Q: The target is a DinB family protein from Amnibacterium setariae, or possibly one domain of it: MDRSDVMASLGQVAVWSLDLAAWGECAQAETEALALEALRRRTGADGVVVTETLRGEDQLFAADRAPATDAHVTRTLAVLREERTRTIEQLRTAGPERWDREDPDVDQPGWMPWRTPAAIARHVVDTESRGYARRLGLPELEPVDDLLEELSRSAAHVRGLLASMPRTGVHRYRDELWTPMRLLRRLAWHERVEGVFLRRRVRALV

The starting binder is a nanobody: QVQLVETGGGLVQPGGSLRLSCTASGFTIKFDIMTWYRQAPGKQRELVAVISDDGKGTNYTDSVRGRFTISRDNTKNMVYLQMNSLKPEDTAVYYCNVGGSSSWGQGTQVTVSS

A model of the two together, with the target as the first chain:
């Protein structure tokens, strides 16, 4: 681990790995020290050097403004493939009869409204194939009702987006600034984090 | 251009109820998680409640669970917070927020006086 950036988020500090080895890893905590320690544990890195700090309304790391490389696209797709495999395995372990069940005792952050296996999985699809696509002005995937079909179609859609999207440029979505590199970073992070909560939910139900 | 306006605050006795409203303008909320936060004097802003874009998922901080209900009406571009069984520790300025945006409204004051 050698490029970590700090980003304020509503009373939290977020620290990101920008290295390919730990691409898309992010930790959030009340303080920078706590966030860095969490990132070190998650990645196994010996040392962490903070190379850039974003504060206030600054939204983009310098690395986010750089052209997306084939290496970053390839790494992002590898992360997405691995996490989708785990997501599908968990849904199959739960079985369809449990996908819409909630165990009220499962611990999850107060900011997270998705409380069933299906709700978490649909949120992953909604984010990667709709929310993130919209933020960079890319085509959004039409939803389907079957959850496993939804996940499969979304994985293919994201592969297509990453194969054809521009590698440079800044896109404004409302008051947000987005770049191809920011998209890749967020994609590599999102399902991985949601997968933690999905696995907790499935374990509680089986 | 993203603008959120909170209304419905006021002075109420312990055990009372209030309903807060949040009106969004400059964008449609139908694509976004919406949240309520509150900030008591001398404290950091804290999360109170969250609702998913389609309204089917909600969550609450432990201190309000069972007493507060978040809801939304995407056709009116509005979010609500029904607050029941109010306690003095609920006294704060209440804010709504879209998707973790750094843009905040002025908030609405809720005062629960014992």
């Amino acid at each position: 681990m050698d490029r970590s950036d700090v980003m304020a988020s509503l009373g939290q500090v977020a620290v990101w790995s920008l290295d390919l080895a730990a691409w898309g890893e992010c930790a959030q905590a009340e303080t920078e020290a706590l966030a860095l320690e969490a990132l070190r544990r998650r990645t196994g890195a010996d040392g962490v050097v903070v190379t850039e700090t974003l504060r206030g309304e600054d939204q983009l790391f310098a690395a986010d403004r750089a052209p997306a490389t084939d290496a970053h696209v390839t790494r992002t797709l590898a992360v997405l493939r691995e996490e989708r495999t785990r997501t599908i395995e968990q849904l199959r372990t739960a079985g369809p009869e449990r996908w819409d069940r909630e165990d009220p005792d499962v611990d999850q952050p107060g900011w997270m409204p998705w409380r069933t296996p299906a709700a978490i999985a649909r949120h992953v699809v909604d984010t990667e194939s709709r929310g993130y696509a919209r933020r960079l002005g890319l085509p959004e995937l039409e939803p389907v009702d079957d959850l496993l079909e939804e996940l499969s179609r979304s994985a293919a859609h994201v592969r297509g987006l990453l194969a054809s999207m521009p590698r440079t440029g800044v896109h404004r979505y409302r008051d947000e600034l987005w770049t191809p590199m920011r998209l890749l970073r967020r994609l590599a992070w999102h399902e991985r984090v949601e997968g933690v909560f999905l696995r907790r939910r499935v374990r509680a139900l089986v | 251009q993203v603008q959120l306006v909170e209304t419905g605050g006021g002075l109420v006795q312990p055990g009372g109820s209030l309903r807060l409203s949040c009106t969004a303008s400059g964008f449609t909320i139908k694509f976004d998680i919406m949240t309520w936060y509150r900030q008591a004097p001398g404290k950091q802003r804290e999360l109170v409640a969250v609702i998913s874009d389609d309204g089917k998922g909600t969550n609450y901080t432990d201190s309000v669970r069972g007493r507060f209900t978040i809801s939304r009406d995407n056709t009116k571009n509005m979010v609500y917070l029904q607050m029941n069984s109010l306690k003095p520790e609920d006294t704060a300025v209440y804010y709504c927020n879209v998707g973790g945006s750094s843009s905040w409204g002025q908030g609405t004051q809720v005062t629960v006086s014992s």

How does it sit?

A: The structures and binding effects described here are all computed, not measured. Numbering runs sequentially along each chain rather than following an antibody scheme.

The binder's framework L47 and CDR2 residues V50, S52 and N59 hold a target loop running from P109 to R115, and I33 in CDR1 rests on that loop's W114. Binder V2, F27 and D32 meet target R174, while S101 and S103 in CDR3 hydrogen-bond to neighboring D175. Binder F31 and D53 face the target's helical R134 and D126, and framework W104 touches target L10.

Q: Each design mutates the template, the best binder so far. What do T58→L and N59→L in CDR2 do?

A: T58 grazes target P113 and R115. N59 lies against G110 and hydrogen-bonds to R115 and the backbone of P109 and M112. Predicted affinity falls sharply, with no reliable placement of the binder. Leucine cannot make asparagine's side-chain hydrogen bonds, a likely cause, though T58→L may contribute.

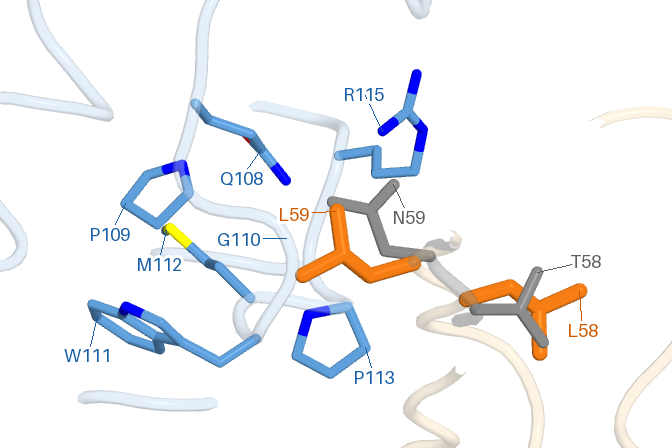
N59→L and T58→L overlaid on the template's pose near target P109 to P113 and R115, with old side chains gray, new ones orange and target residues blue. In every panel, a dashed line is a polar contact in that particular model; the description keeps to bonds found in a majority of the models.

Q: What about D32→S in CDR1 with V50→S in CDR2?

A: D32 forms a salt bridge with target R174, and V50 sits against W111 and P113. This design is far less likely to bind, by the model, and its position is uncertain. Losing either the charge pair or the hydrophobic contact could be responsible.

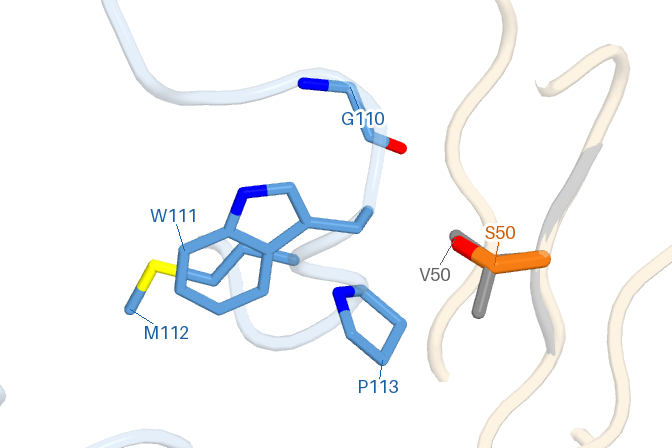
V50→S overlaid on the template's pose beside target G110 to P113.

Q: And V50→S paired with T58→V?

A: Both residues border target P113, with V50 also on W111. Predicted affinity is essentially unchanged, so the template stays. S50 still touches W111 and hydrogen-bonds to the backbone of G110 and W111. V58 makes a backbone hydrogen bond with P113, which binder I33 now also contacts. Since serine can fit at 50, D32→S becomes the likelier culprit in the previous design.

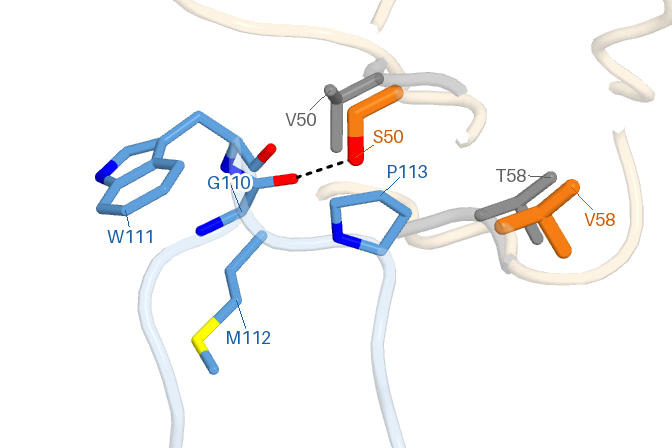
V50→S and T58→V beside target G110 to P113.

Q: How do F27→I and I33→V in CDR1 fare?

A: F27 leans on target R174, and I33 on W114. The pair is computed to be about neutral and is not kept. Both smaller hydrophobic side chains reach the same partners, which probably suffices, although binder S101 loses its hydrogen bond to target D175.

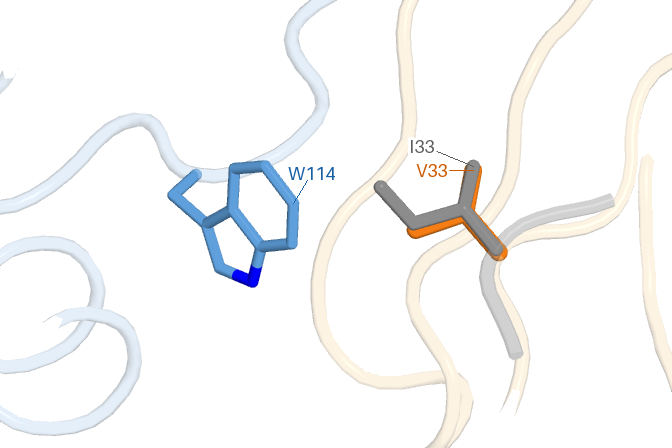
I33→V beside target W114.

Q: What happens with V50→L and, in CDR3, S103→Y?

A: V50 contacts target W111 and P113, and S103 hydrogen-bonds to D175. The result is computed to be strongly unfavorable, with no dependable pose. Both replacements are larger, so crowding at either site is plausible.

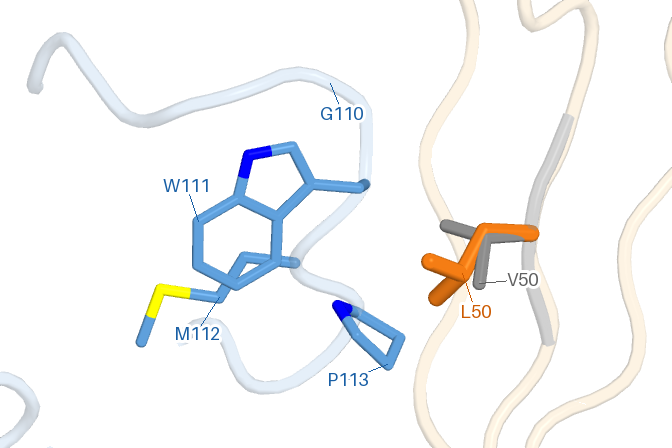
V50→L overlaid on the template's pose near target W111 and P113.

Q: And D32→L with I51→L in CDR2?

A: D32 pairs with target R174, while I51 only brushes P113. Predicted affinity drops steeply, and the binder finds no clear position. Leucine cannot balance arginine's charge, so suspicion again falls on removing D32.

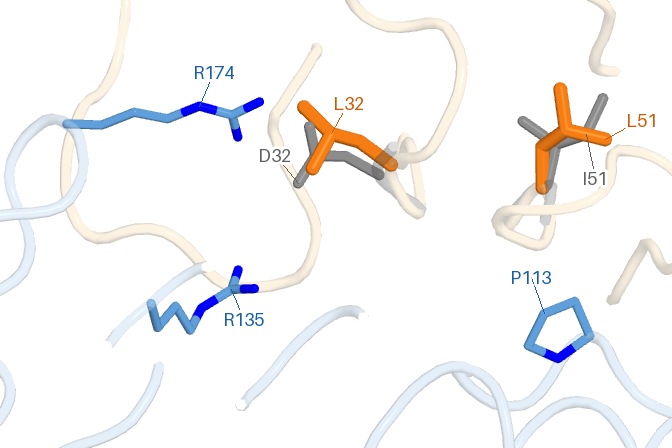
D32→L and I51→L overlaid on the template's pose near target R174 and P113.

Q: What do F31→D in CDR1 and D53→N in CDR2 change?

A: F31 lies along target R134, and D53 sits close to the similarly charged D126. The design is more likely to bind, by the model, and becomes the template. D31 keeps the contact with R134 and adds a salt bridge, while N53 hydrogen-bonds to D126. Adding attraction and relieving repulsion may both help, though their shares are unknown.

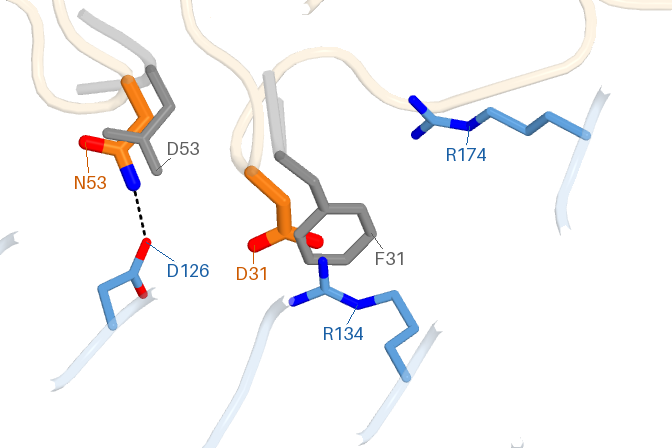
F31→D and D53→N with target R134, D126 and R174.

Q: How about D32→W with G99→R in CDR3?

A: D32 holds the salt bridge to target R174, and G99 has no consistent partner. The combination is computed to be highly unfavorable, leaving the pose unresolved. It removes the charge pair and adds bulk at both sites, any of which could disrupt the fit.

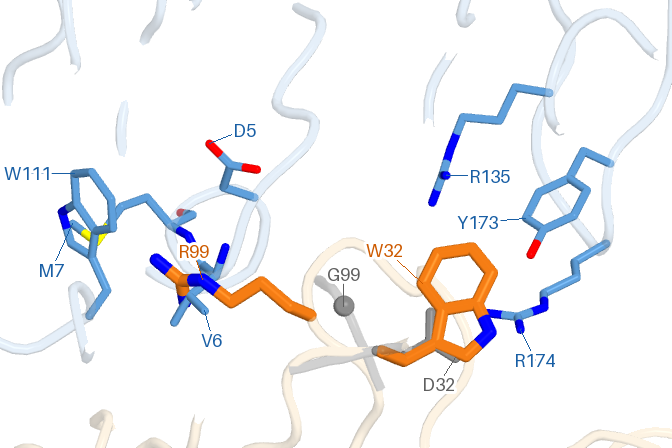
G99→R and D32→W overlaid on the template's pose near target V6, W111 and R174.

Q: And I33→T with G99→Q?

A: I33 rests on target W114, while G99 makes no lasting contact. Predicted affinity rises, and both mutations join the template. Q99 hydrogen-bonds to the backbone of W111, and T33 only skims P113 and W114. Binder V2 loses contact with target R174, and S101 its bond to D175. Glutamine's new grip on the loop plausibly outweighs these losses, but threonine may play a part.

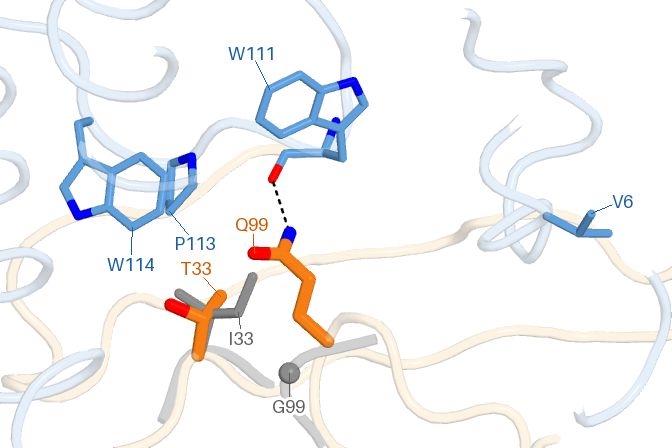
I33→T and G99→Q near target W111, P113 and W114.

Q: What comes of V50→Y and S52→F in CDR2?

A: V50 meets target W111 and P113, and S52 in this template meets P113 and W114. By the model, the design is much less likely to bind, and no trustworthy pose emerges. Aromatic rings are probably too large where the loop lies so close.

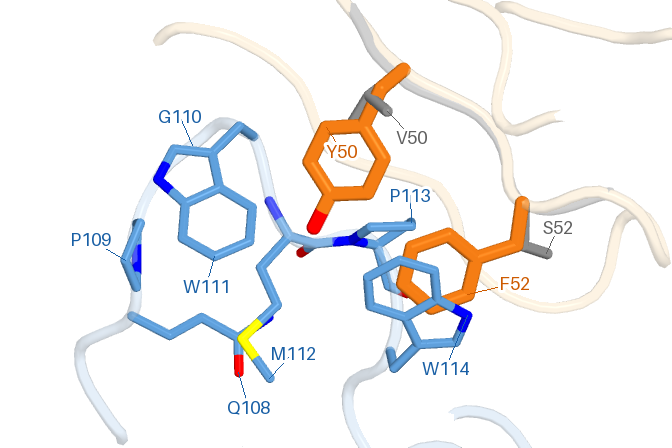
V50→Y and S52→F overlaid on the template's pose along target Q108 to W114.

Q: What about S52→L with T58→L?

A: S52 sits against target P113 and W114, and T58 lightly touches P113 and R115. Predicted affinity falls a long way. The leucines keep the same partners, and binder N59 even gains a hydrogen bond to the backbone of target G110, so the contacts do not explain the drop.

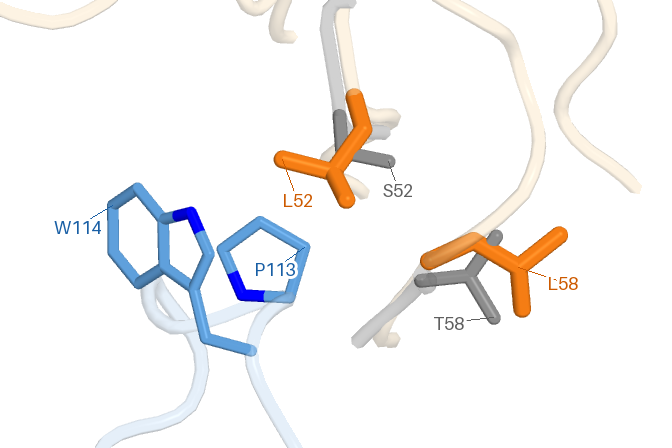
S52→L and T58→L beside target P113 and W114.

Q: And D31→L with N53→G?

A: D31 makes the salt bridge to target R134, and N53 the hydrogen bond to D126. These mutations are computed to be very unfavorable. L31 hardly reaches R134, and G53 has no stable contact. Binder S101 regains its bond to target D175, and S103 now bonds there through backbone, but this apparently cannot replace the lost polar pairings.

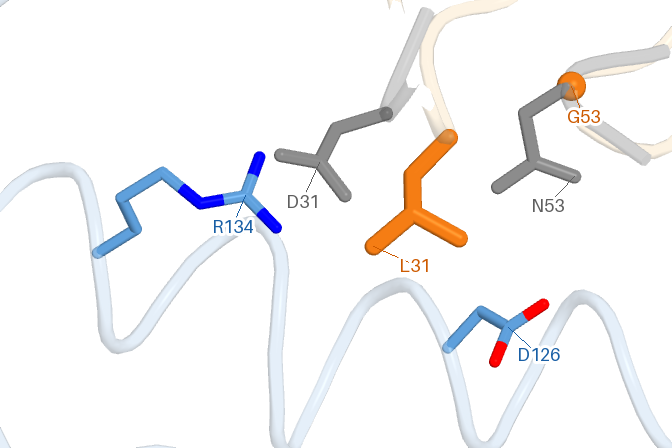
D31→L and N53→G near target R134 and D126.

Q: What do I51→V and, in CDR3, S101→P do?

A: I51 grazes target P113, and S101 grazes D175. The design is about as likely to bind, by the model, and the template stands. V51 still brushes P113, and P101 brushes target S4 and E176, suggesting that neither position carries much load.

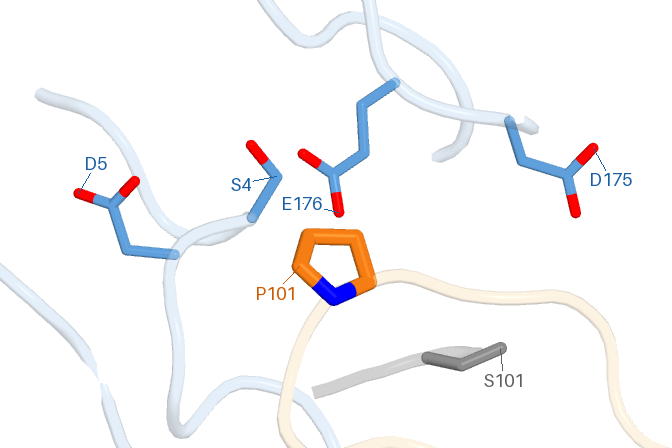
S101→P near target S4, D175 and E176.

Q: How do G57→V and N59→S in CDR2 turn out?

A: G57 just reaches target P113, while N59 bonds to R115 and the backbone of P109 and M112. Predicted affinity falls heavily, and the binder shifts. V57 presses on P113 and W114, and S59 touches P113 and bonds to the G110 backbone. Binder S52 loses the loop, and S103 its bond to target D175. Valine may displace S52, and serine seems too short to reproduce asparagine's network.

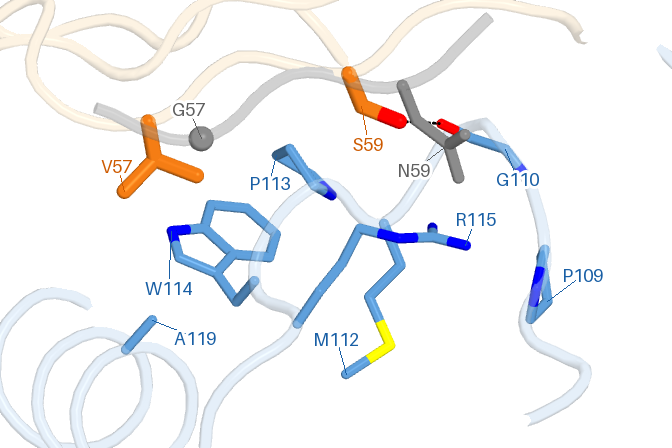
N59→S and G57→V along target P109 to R115.

Q: And S52→P with G100→P in CDR3?

A: S52 contacts target P113 and W114, and G100 has no regular partner. The pair is computed to be markedly unfavorable. P52 keeps those contacts, P100 skims target R135 and E176, and binder V2 returns to R174, but Q99 loses its bond to the W111 backbone. Proline's rigidity may pull the neighboring glutamine out of place.

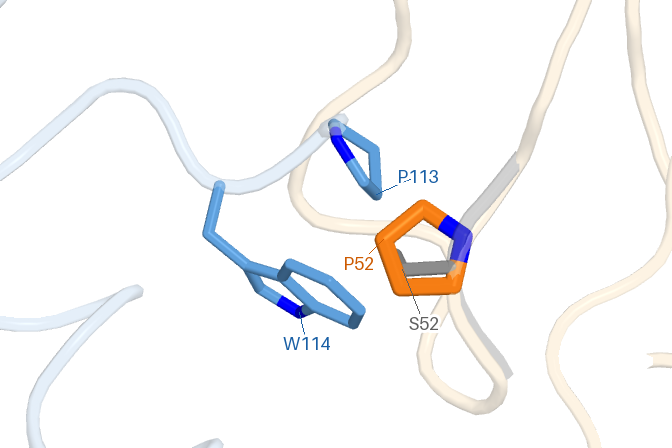
S52→P beside target P113 and W114.

Q: What about S52→F with S101→L?

A: S52 lies on target P113 and W114, and S101 is at the edge of D175. This design is far less likely to bind, by the model. The new residues keep those partners, but the binder moves: N59 gains contact with target W111, and Q99 with D5 and R174, while D31 loses R134 and L47 loses G110. Bulk at 52 may lever the binder away from its salt bridge, though L101 cannot be excluded.

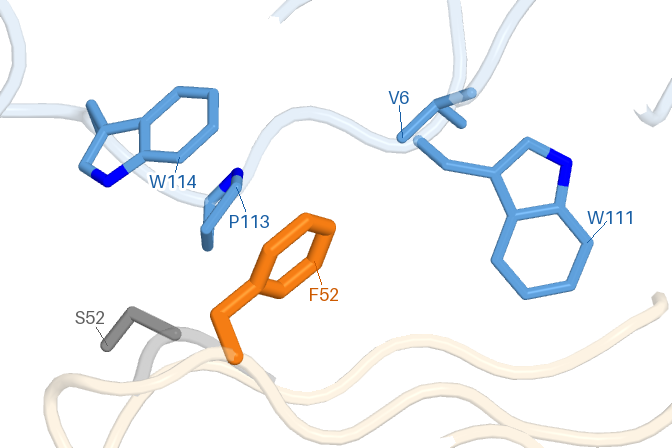
S52→F near target W111, P113 and W114.

Q: And F27→R with G57→S?

A: F27 rests against target R174, and G57 brushes P113. Predicted affinity plunges, with no convincing pose. Isoleucine was tolerated at 27, so placing a positive charge beside R174 is a plausible cause, as is adding a side chain at 57.

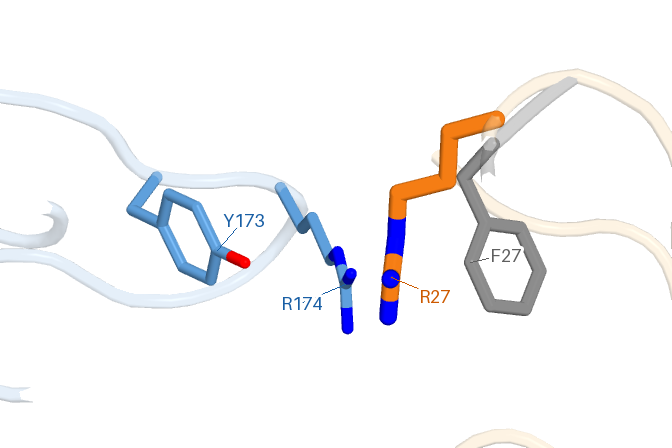
F27→R overlaid on the template's pose near target Y173 and R174.

Q: What do T58→W and Q99→M do?

A: T58 touches target P113 and R115 lightly, and Q99 hydrogen-bonds to the W111 backbone. The change is computed to be unfavorable. W58 makes a backbone hydrogen bond with P113, and M99 lies against W111 without glutamine's bond. That loss is a likely reason, although tryptophan's bulk may matter too.

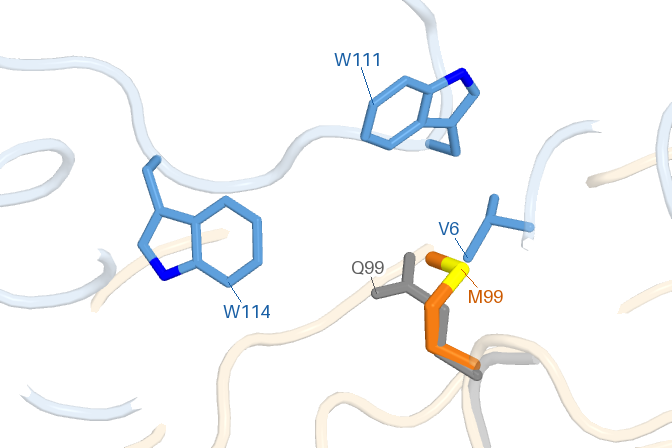
Q99→M near target V6, W111 and W114.

Q: Which design is best overall?

A: The one carrying F31→D, I33→T, D53→N and G99→Q. Its interface is confidently modelled, and its predicted affinity is far above that of the start: QVQLVETGGGLVQPGGSLRLSCTASGFTIKDDTMTWYRQAPGKQRELVAVISNDGKGTNYTDSVRGRFTISRDNTKNMVYLQMNSLKPEDTAVYYCNVQGSSSWGQGTQVTVSS

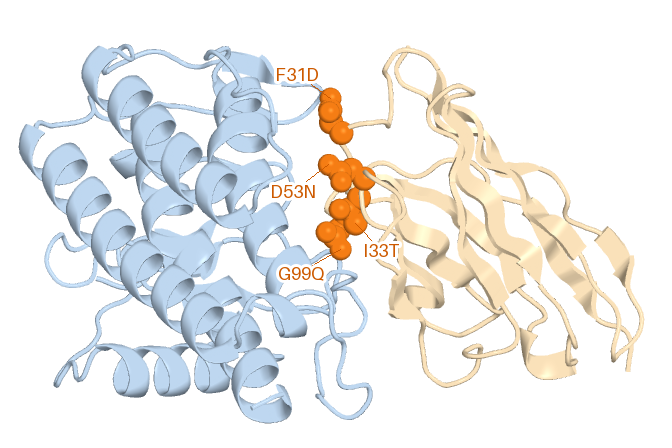
The final complex, with the target pale blue, the binder pale orange and side chains that differ from the start as orange spheres.

Q: What does this target want from a binder?

A: The predictions favor a close fit to the target's P109 to R115 loop, with hydrogen bonds to its backbone from binder N59 and Q99. Binder L47 supplies hydrophobic contact, beside a small residue at 50 (valine or serine), serine at 52 and glycine at 57.

Around that loop, they favor matched charges: aspartates at binder 31 and 32 for target R134 and R174, and a neutral asparagine at 53 for D126. A hydrophobic residue at 27 lies against R174, and serine at 103 bonds to D175. Binder positions 33, 51 and 101 appear more forgiving.

The changes to avoid are replacing D32 or N59, adding bulk at 50, 52 or 57, putting leucine or tryptophan at 58 or proline at 52 or 100, and placing a positive charge near target R174. Because the mutations come in pairs, each of these single-position preferences remains an inference.